Changing an antibody Fv against a Salinicoccus HicB family antitoxin

The target is a type II toxin-antitoxin system HicB family antitoxin from Salinicoccus, possibly just one domain of it.

Target sequence (residues named without a prefix): MRTVDDQMNLNYEVIVAEERDFDGTVYYVAFHEELFGIEGVGDTKEEAIQDLKQSKEIWFRNMIENDDYVPLPKNFER

Starting Fv (heavy chain H: and light chain L:, each numbered sequentially): VH: EVQLVESGGGLVQPGGSLRLSCAASGFSLSNADMHWVRQAPGKGLEWVASIKSDGDTKYYADSVKGRFTISADTSKNTAYLQMNSLRAEDTAVYYCARASKRPYQPIDYWGQGTLVTVSS VL: DIQMTQSPSSLSASVGDRVTITCRASQSIGLLLAWYQQKPGKAPKLLIYSALFLQSGVPSRFSGSRSGTDFTLTISSLQPEDFATYYCQQYGSYPYTFGQGTKVEIK

The predicted pose of the binder on its target:
Amino acid sequence: MRTVDDQMNLNYEVIVAEERDFDGTVYYVAFHEELFGIEGVGDTKEEAIQDLKQSKEIWFRNMIENDDYVPLPKNFER
Amino acid sequence: EVQLVESGGGLVQPGGSLRLSCAASGFSLSNADMHWVRQAPGKGLEWVASIKSDGDTKYYADSVKGRFTISADTSKNTAYLQMNSLRAEDTAVYYCARASKRPYQPIDYWGQGTLVTVSS
Amino acid sequence: DIQMTQSPSSLSASVGDRVTITCRASQSIGLLLAWYQQKPGKAPKLLIYSALFLQSGVPSRFSGSRSGTDFTLTISSLQPEDFATYYCQQYGSYPYTFGQGTKVEIK
């Protein structure tokens, strides 16, 4: 059985992309390919990565509470 | 400064054709999936068609398959909806919309819409 | 195809009330659900993405939640500018589908 803390300690690769807001302002989006529908955003790449960490906790909690499948990192070994 | 401007709407008789355009600015179509969503007068939203950022992968609602064609021209940064064999039930405001090209992204920008009226 | 059943179809509430709108998916969609606000004569605006997360620039009185295939949009303290129609939309698989909408009237 995995807890939220267990999932947060797994090594998911972070991808950071540059995006534009509805007024054209540039910002950064961080995400993991394995974890659909979550992202972090920020004015810098570092802020986006930190925001992703916070969003991941909320996402993992919801998925675990609903008994949904949570993907492991692509390179995970048992 | 992201903008989507639809054009090409109007009054057309049943069986007729129209071509809608969606001029995009503030981003490149090569970095976005584009969607058409329609709303009949006084009704809810209905997804119509999508084209992925590759310009080749396309999806259509069953109600428009075989009659509508979505396309994109990256040199003009414009998406299109060719609508053929129009029916009265196609009467709606047609919105152009975008999502980032990453998988499973929500529509985050909408145009203001263009009205298509199909009537005798 | 995934049907999105939204309720109620309309509601009236006073400024300051807590308002809850629900949407049920006919199949599992995980968290791939968005909430949109549409004011008369305007295009829809994204409020909540991935069921749980507030879009940038959206007031914090809006929130989303999920239990199984049941999704909820909550407005914690209704404001006069929140008069609008709200739609849920799944974006987990094509064809994309919307709920039928909830009209919120201020009284």
């Amino acid at each position: 059985m995995r807890t939220v803390d267990d999932q947060m300690n797994l090594n998911y690769e972070v991808i950071v992309a540059e995006e534009r807001d509805f007024d054209g302002t540039v910002y950064y989006v961080a995400f993991h390919e394995e974890l659909f529908g979550i992202e972090g955003v920020g004015d810098t790449k570092e802020e986006a990565i930190q925001d992703l960490k916070q969003s991941k906790e909320i996402w993992f909690r919801n998925m675990i509470e609903n008994d949904d499948y949570v993907p492991l990192p692509k390179n995970f070994e048992r | 400064e992201v903008q989507l401007v639809e054009s090409g709407g109007g009054l057309v008789q049943p069986g007729g054709s129209l071509r809608l355009s969606c001029a995009a600015s503030g981003f490149s179509l090569s970095n976005a999936d584009m969607h058409w969503v329609r709303q009949a007068p006084g009704k809810g939203l209905e997804w119509v068609a999508s084209i992925k950022s590759d310009g080749d992968t396309k999806y259509y609602a069953d109600s428009v398959k075989g009659r509508f064609t979505i396309s994109a021209d990256t040199s003009k940064n414009t998406a299109y909806l060719q609508m053929n064999s129009l029916r009265a039930e196609d009467t709606a405001v047609y919105y152009c919309a975008r999502a980032s090209k990453r998988p499973y992204q929500p529509i985050d920008y909408w145009g203001q819409g263009t009205l298509v009226t199909v009537s005798s | 195809d995934i049907q999105m059943t939204q309720s109620p179809s309309s509601l009236s509430a006073s400024v300051g009330d807590r308002v809850t709108i629900t949407c049920r998916a006919s199949q599992s969609i995980g968290l791939l659900l968005a909430w949109y606000q549409q004011k008369p004569g305007k295009a829809p605006k994204l409020l909540i993405y991935s069921a749980l997360f507030l879009q940038s620039g959206v007031p914090s009185r809006f929130s989303g939640s999920r239990s199984g295939t049941d999704f909820t949009l909550t407005i914690s303290s209704l404001q006069p500018e929140d008069f609008a129609t709200y739609y849920c939309q799944q974006y987990g698989s094509y064809p994309y589908t919307f709920g039928q909408g909830t009209k919120v009237e201020i009284k």

Every structure and every effect on binding described here is computed, not measured.

1. H:Q105M, in CDR-H3, is a predicted gain over the starting design. H:Gln105 only grazes Glu39, whereas H:Met105 packs against both Gly37 and Glu39 in a target loop. L:Ser50 stops packing on Gly37, but a flexible, nonpolar side chain seems to cover this stretch better than an amide does. This mutant becomes the parent.

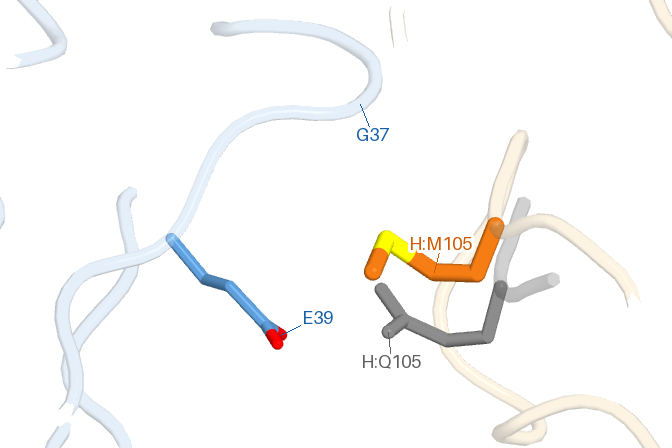
H:Q105M beside Gly37 and Glu39, with the old side chain in gray, the new one in orange and target residues in blue. Dashes in these pictures mark polar contacts in a single prediction; the text goes by what most predictions agree on, which may be fewer bonds.

2. L:F53Y, in CDR-L2, is predicted to bind more weakly than the parent. L:Phe53 lies against Ile38 and the helix residues Ser55, Ile58 and Trp59. Tyrosine hydrogen-bonds to the backbone of Ser55 and Trp59 but gives up the packing on Trp59, and the backbone hydrogen bond between L:Arg66 and Asn62 also goes. A hydroxyl is probably a poor trade in this largely hydrophobic site, so phenylalanine stays.

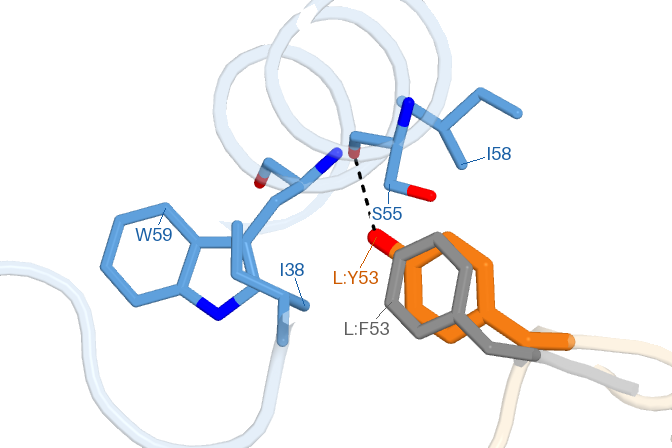
L:F53Y with Ile38, Ser55, Ile58 and Trp59.

3. With L:S50D, also in CDR-L2, the modelled interface deteriorates. L:Ser50 hydrogen-bonds to the backbone of Gly37; aspartate merely rests against that residue, and H:Met105 loses its own contact with it. A carboxylate cannot donate a hydrogen bond as a hydroxyl can, and it is costly to shield from water, which may account for the result. The change is dropped.

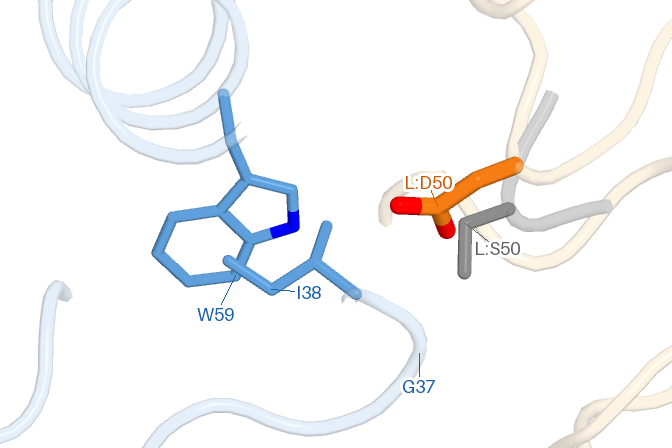
L:S50D with Gly37, Ile38 and Trp59.

4. L:G30V, in CDR-L1, is expected to enhance affinity. Glycine offers only a faint contact with Asp68, while valine packs on Phe36 and Met63, and L:Leu32 now reaches Phe36 too. The neighboring L:Leu31 lets go of Trp59, Asn62 and Met63, so the new hydrophobic contacts between the target's loop and helix apparently outweigh that cost. This is the new parent, carrying H:Q105M/L:G30V.

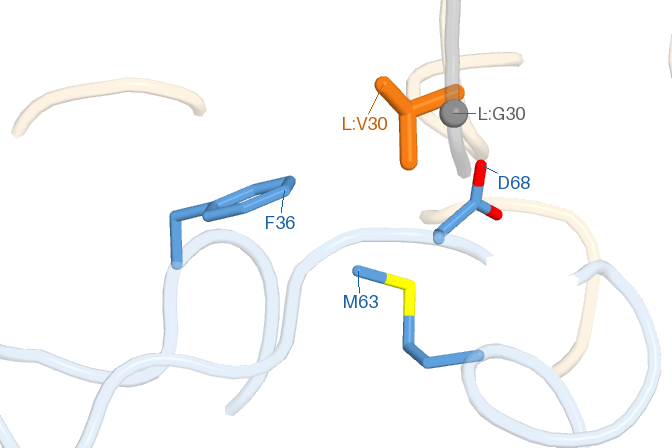
L:G30V with Phe36, Met63 and Asp68.

5. L:Y49K, in the framework just before CDR-L2, gives a poorer predicted binder. L:Tyr49 only skims Gly37, Ile38 and Glu39, whereas lysine packs on Glu39 and forms a salt bridge with it. The contacts alone do not explain the loss. Perhaps the ring supports the surrounding binder loops, or the ion pair fails to repay the cost of shedding water. Tyrosine is kept.

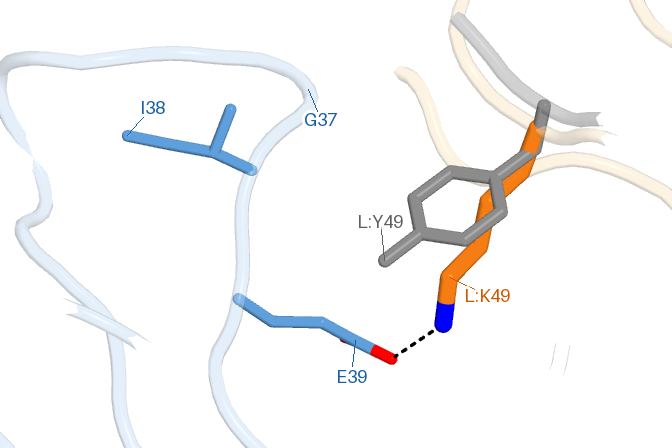
L:Y49K with Gly37, Ile38 and Glu39.

6. L:L32F, in CDR-L1, leaves predicted binding about where it was. Phenylalanine packs on Phe36 just as leucine does. L:Leu31 recovers its contact with Met63, but L:Val30 loses Phe36, so the larger ring seems to redistribute the packing without adding to it. The parent keeps leucine.

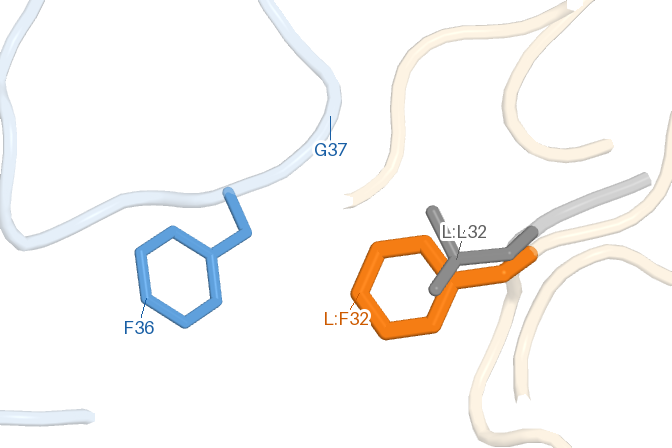
L:L32F with Phe36 and Gly37.

7. L:L32W makes no real difference to predicted affinity. Tryptophan also sits on Phe36, and again L:Val30 loses its hold there. H:Pro103 picks up Phe36, and L:Leu31 touches Trp59 and Met63. The position evidently has room for a big aromatic group, though the extra contacts bring no net benefit, and the change is not carried forward.

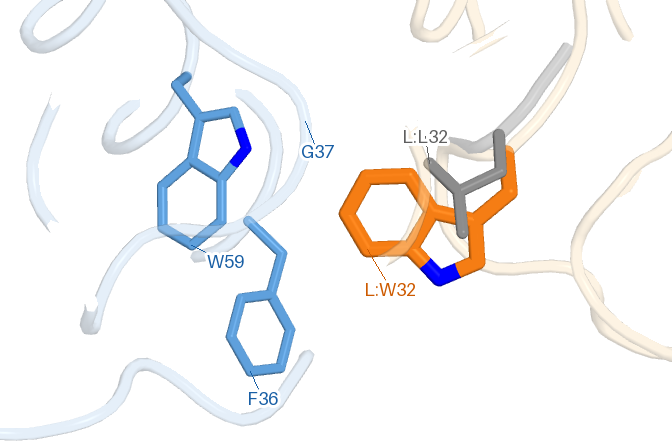
L:L32W with Phe36, Gly37 and Trp59.

8. For H:Y104F, in CDR-H3, the prediction is essentially unchanged. Either ring packs on Phe36, and nothing else shifts at the interface. Since the two side chains differ only by a hydroxyl, that group appears to contribute little here. The parent retains tyrosine.

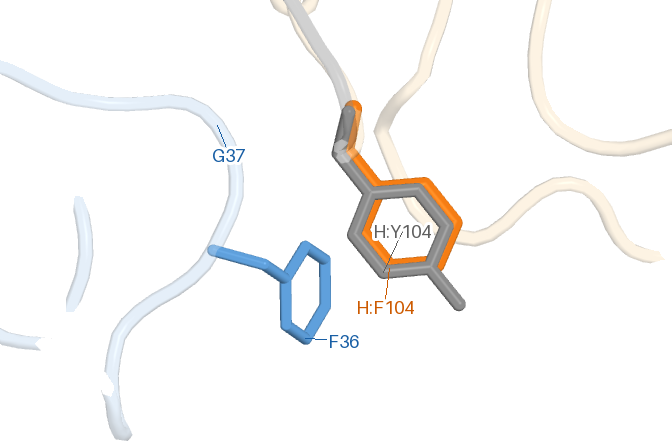
H:Y104F with Phe36 and Gly37.

9. H:G26F, in CDR-H1, is predicted to bind more tightly. H:Gly26 has only a marginal contact with Arg20, but the new ring packs on Phe22, in a different target loop from Phe36. The framework residue H:Gln3 joins it on Phe22, and L:Leu31 regains Met63. Covering this aromatic side chain is the likely source of the gain. The parent is now H:G26F/H:Q105M/L:G30V.

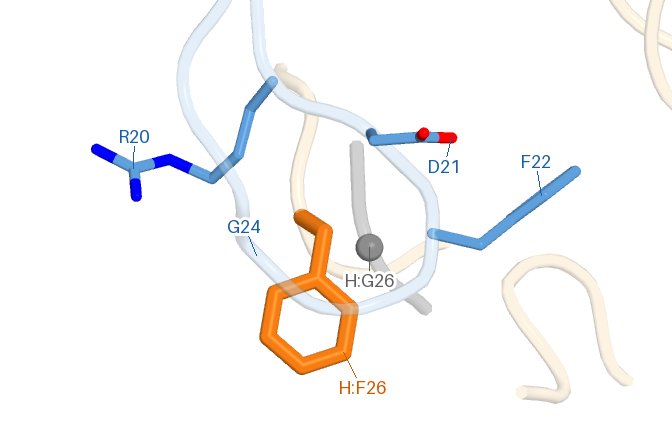
H:G26F with Arg20, Asp21, Phe22 and Gly24.

10. L:F53W is a large predicted loss. Locally it looks reasonable, since tryptophan keeps the packing on Ile38, Ser55, Ile58 and Trp59 and adds a hydrogen bond to Ser55. Elsewhere, L:Leu52 loses Ile58, H:Gln3 loses Phe22, and H:Arg102 exchanges its hydrogen bond to the Ile38 backbone for a salt bridge with Glu19. The indole may be too bulky, shifting the way the whole Fv sits. Phenylalanine remains.

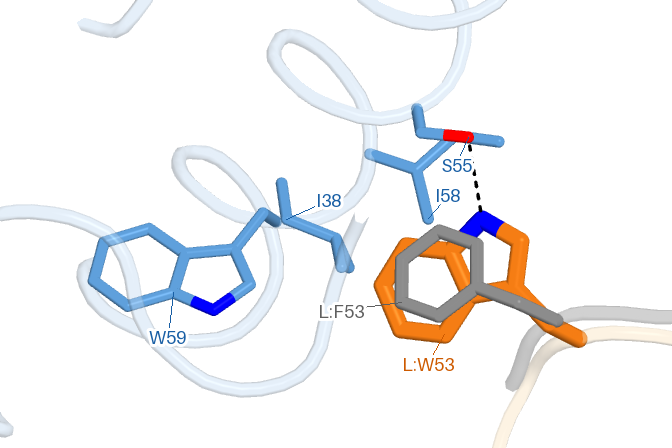
L:F53W with Ile38, Ser55, Ile58 and Trp59.

11. L:V30I is predicted to bind about as well as the parent. Isoleucine touches Phe36 and Met63, as valine does, and its extra carbon finds no new partner. A small branched hydrophobic side chain seems sufficient to span these residues, so valine stays.

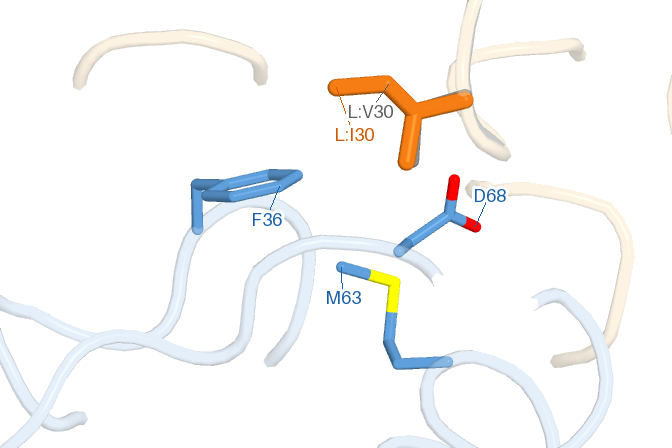
L:V30I with Phe36, Met63 and Asp68.

12. L:L52D, in CDR-L2, is expected to reduce affinity sharply. L:Leu52 packs along the target helix on Ile58 and Asn62. With aspartate, the complex cannot be placed reliably, so there are no new contacts to interpret. A plausible cause is that a short, charged side chain removes the nonpolar cover from Ile58 and is itself unfavorable there. The change is discarded.

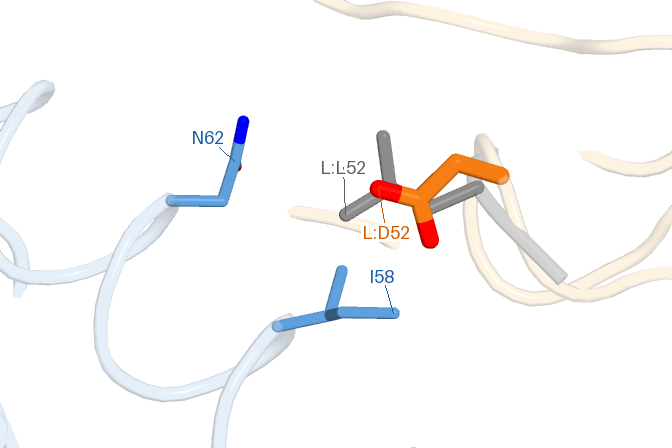
L:L52D, overlaid on the parent's pose, with Ile58 and Asn62.

13. H:M105Q, which restores the starting residue, is a predicted loss. Glutamine hydrogen-bonds to Glu39 but lacks methionine's packing on Gly37 and Glu39. H:Arg102 again swaps the Ile38 backbone for Glu19, while L:Ser50 packs on Gly37 and L:Leu31 on Trp59. Together with mutant 1, this suggests that nonpolar coverage is worth more here than a polar link. Methionine is retained.

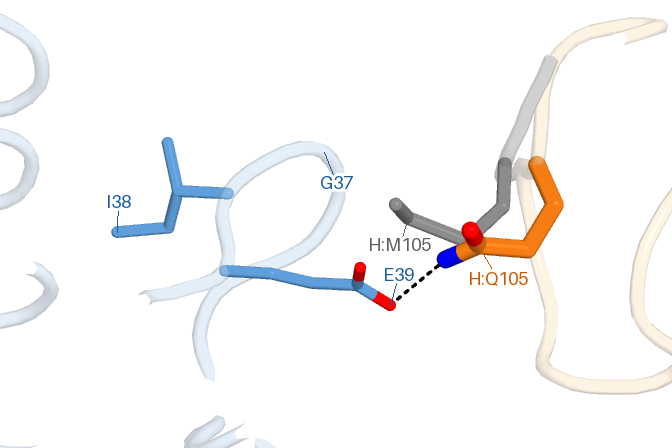
H:M105Q with Gly37, Ile38 and Glu39.

14. The L:S50M mutant is predicted to bind more weakly. Methionine packs on Phe36 and Gly37 but gives up serine's hydrogen bond to the Gly37 backbone, and H:Met105 loses Gly37. H:Arg102 makes the same switch from Ile38 to Glu19, and L:Leu31 gains Trp59. Both aspartate and methionine forfeit the Gly37 hydrogen bond and disturb H:Met105, so a small donor is probably what fits. Serine stays.

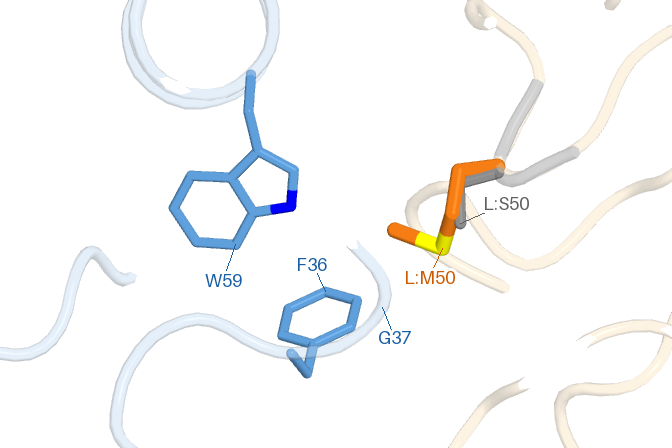
L:S50M with Phe36, Gly37 and Trp59.

15. H:R102S, in CDR-H3, makes the modelled interface deteriorate. Arginine packs on Phe31 in a target strand, hydrogen-bonds to the Ile38 backbone and forms a salt bridge with Glu39. Serine keeps Phe31 and hydrogen-bonds to Glu39, but loses the charge pairing and the backbone link; L:Arg66 also drops its backbone hydrogen bond to Asn62. New contacts from H:Ser100 to Glu39, H:Pro103 to Phe31 and H:Phe26 to Asp21 do not compensate. Arginine's reach and charge seem to matter, and it is kept.

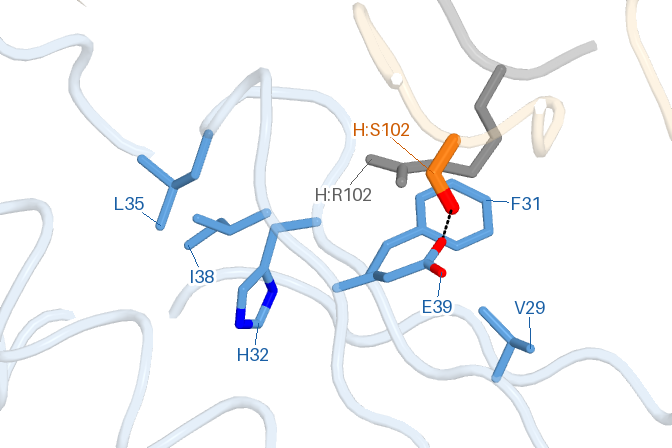
H:R102S with Val29, Phe31, His32, Leu35, Ile38 and Glu39.

16. L:F53A is a far poorer predicted binder. Alanine makes no lasting contact with the target, vacating the site formed by Ile38, Ser55, Ile58 and Trp59. L:Leu31 gains Trp59, L:Arg66 packs on Asn62, and H:Arg102 trades Ile38 for Glu19, none of which makes up for the ring. Taken with tyrosine and tryptophan, this points to a site that needs filling but is particular about size and polarity. The parent is unchanged.

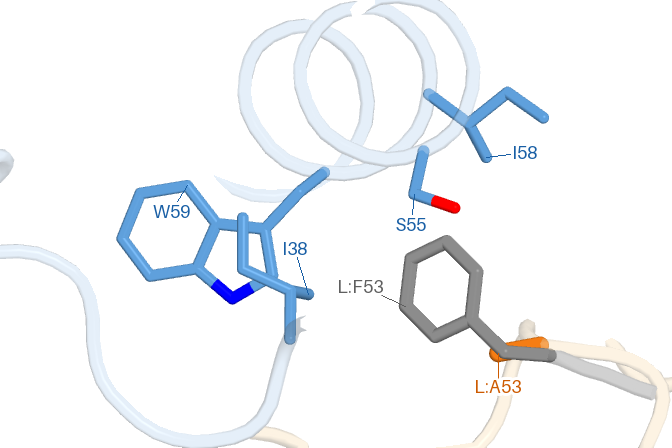
L:F53A with Ile38, Ser55, Ile58 and Trp59.

17. L:L32I is neutral for predicted binding. Isoleucine takes over leucine's packing on Phe36, and L:Leu31 adds a contact with Trp59. With leucine, isoleucine, phenylalanine and tryptophan all performing alike, the exact shape of the hydrophobic group seems unimportant at this position. Leucine is left in place.

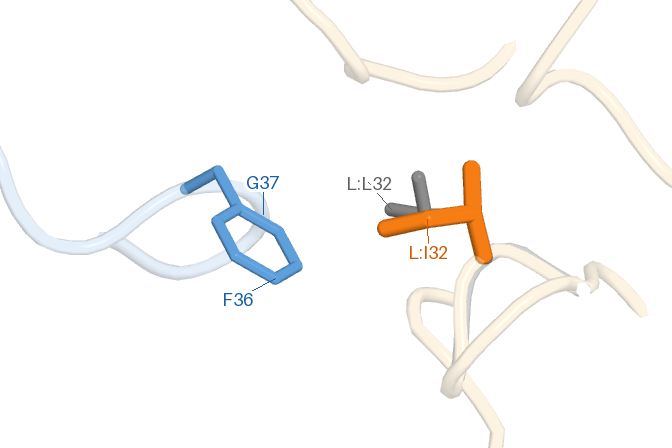
L:L32I with Phe36 and Gly37.

18. L:L52I is expected to reduce affinity. Isoleucine still packs on Ile58 and Asn62, and the only contact lost is the backbone hydrogen bond between L:Arg66 and Asn62. Branching closer to the main chain may alter the fit against the helix, although the contacts give only a partial explanation. The loss is milder than with aspartate, suggesting that both hydrophobicity and shape count. Leucine is kept.

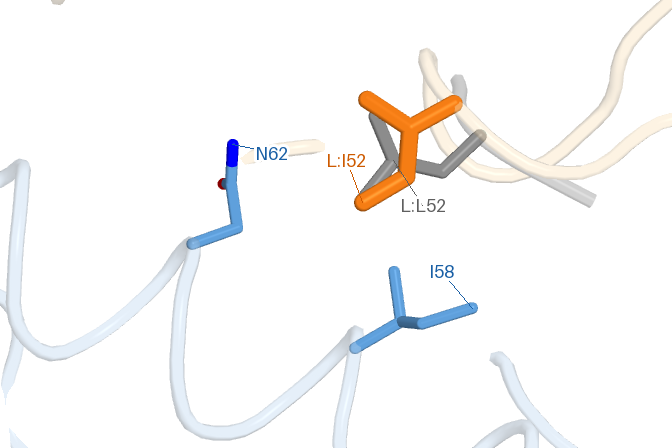
L:L52I with Ile58 and Asn62.

The best design overall is mutant 9, H:G26F/H:Q105M/L:G30V. It is a far better predicted binder than the starting Fv, and its interface is modelled with confidence.

Final sequence: VH: EVQLVESGGGLVQPGGSLRLSCAASFFSLSNADMHWVRQAPGKGLEWVASIKSDGDTKYYADSVKGRFTISADTSKNTAYLQMNSLRAEDTAVYYCARASKRPYMPIDYWGQGTLVTVSS VL: DIQMTQSPSSLSASVGDRVTITCRASQSIVLLLAWYQQKPGKAPKLLIYSALFLQSGVPSRFSGSRSGTDFTLTISSLQPEDFATYYCQQYGSYPYTFGQGTKVEIK

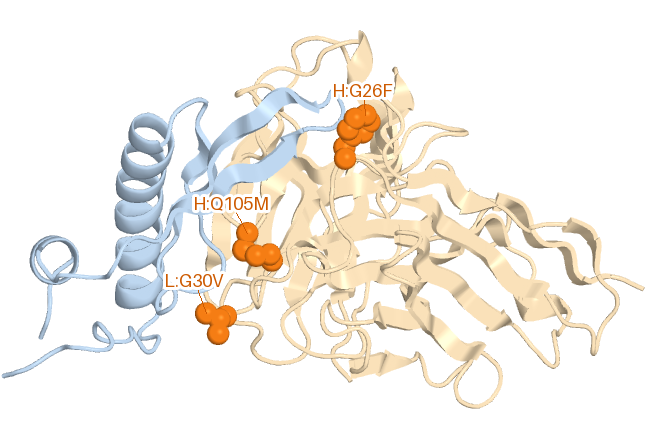
The whole final complex, with the target in pale blue, the binder in pale orange and the side chains that differ from the start as orange spheres.

For this target, the predictions favor close nonpolar packing supported by well-placed polar contacts. The most demanding region is the helix face next to Ile38. It wants phenylalanine at L:53, against Ile38, Ser55, Ile58 and Trp59, and leucine at L:52, against Ile58 and Asn62. Further along, L:Arg66 hydrogen-bonds to Asn62 and pairs with Asp68, and L:Gly68 makes a backbone hydrogen bond to Asn66, though neither position is tested.

Along the loop from Gly37 to Glu39, the preferred residues are serine at L:50 for the Gly37 backbone, methionine at H:105 for packing, and arginine at H:102 for the Ile38 backbone and the Glu39 charge. Phe36 is more accommodating, accepting valine or isoleucine at L:30, any of the hydrophobic residues tried at L:32, and tyrosine or phenylalanine at H:104. Phe22 favors an aromatic partner at H:26 over glycine. Each predicted gain comes from putting a hydrophobic side chain where the original residue hardly reaches the target.

The models argue against aspartate at L:50 or L:52, extra bulk at L:50, isoleucine at L:52, a short side chain at H:102, and anything much smaller, larger or more polar than phenylalanine at L:53. They also caution against counting on a new hydrogen bond or salt bridge by itself: L:Y49K, L:F53Y and L:F53W each add such a link, and each is predicted to bind more weakly.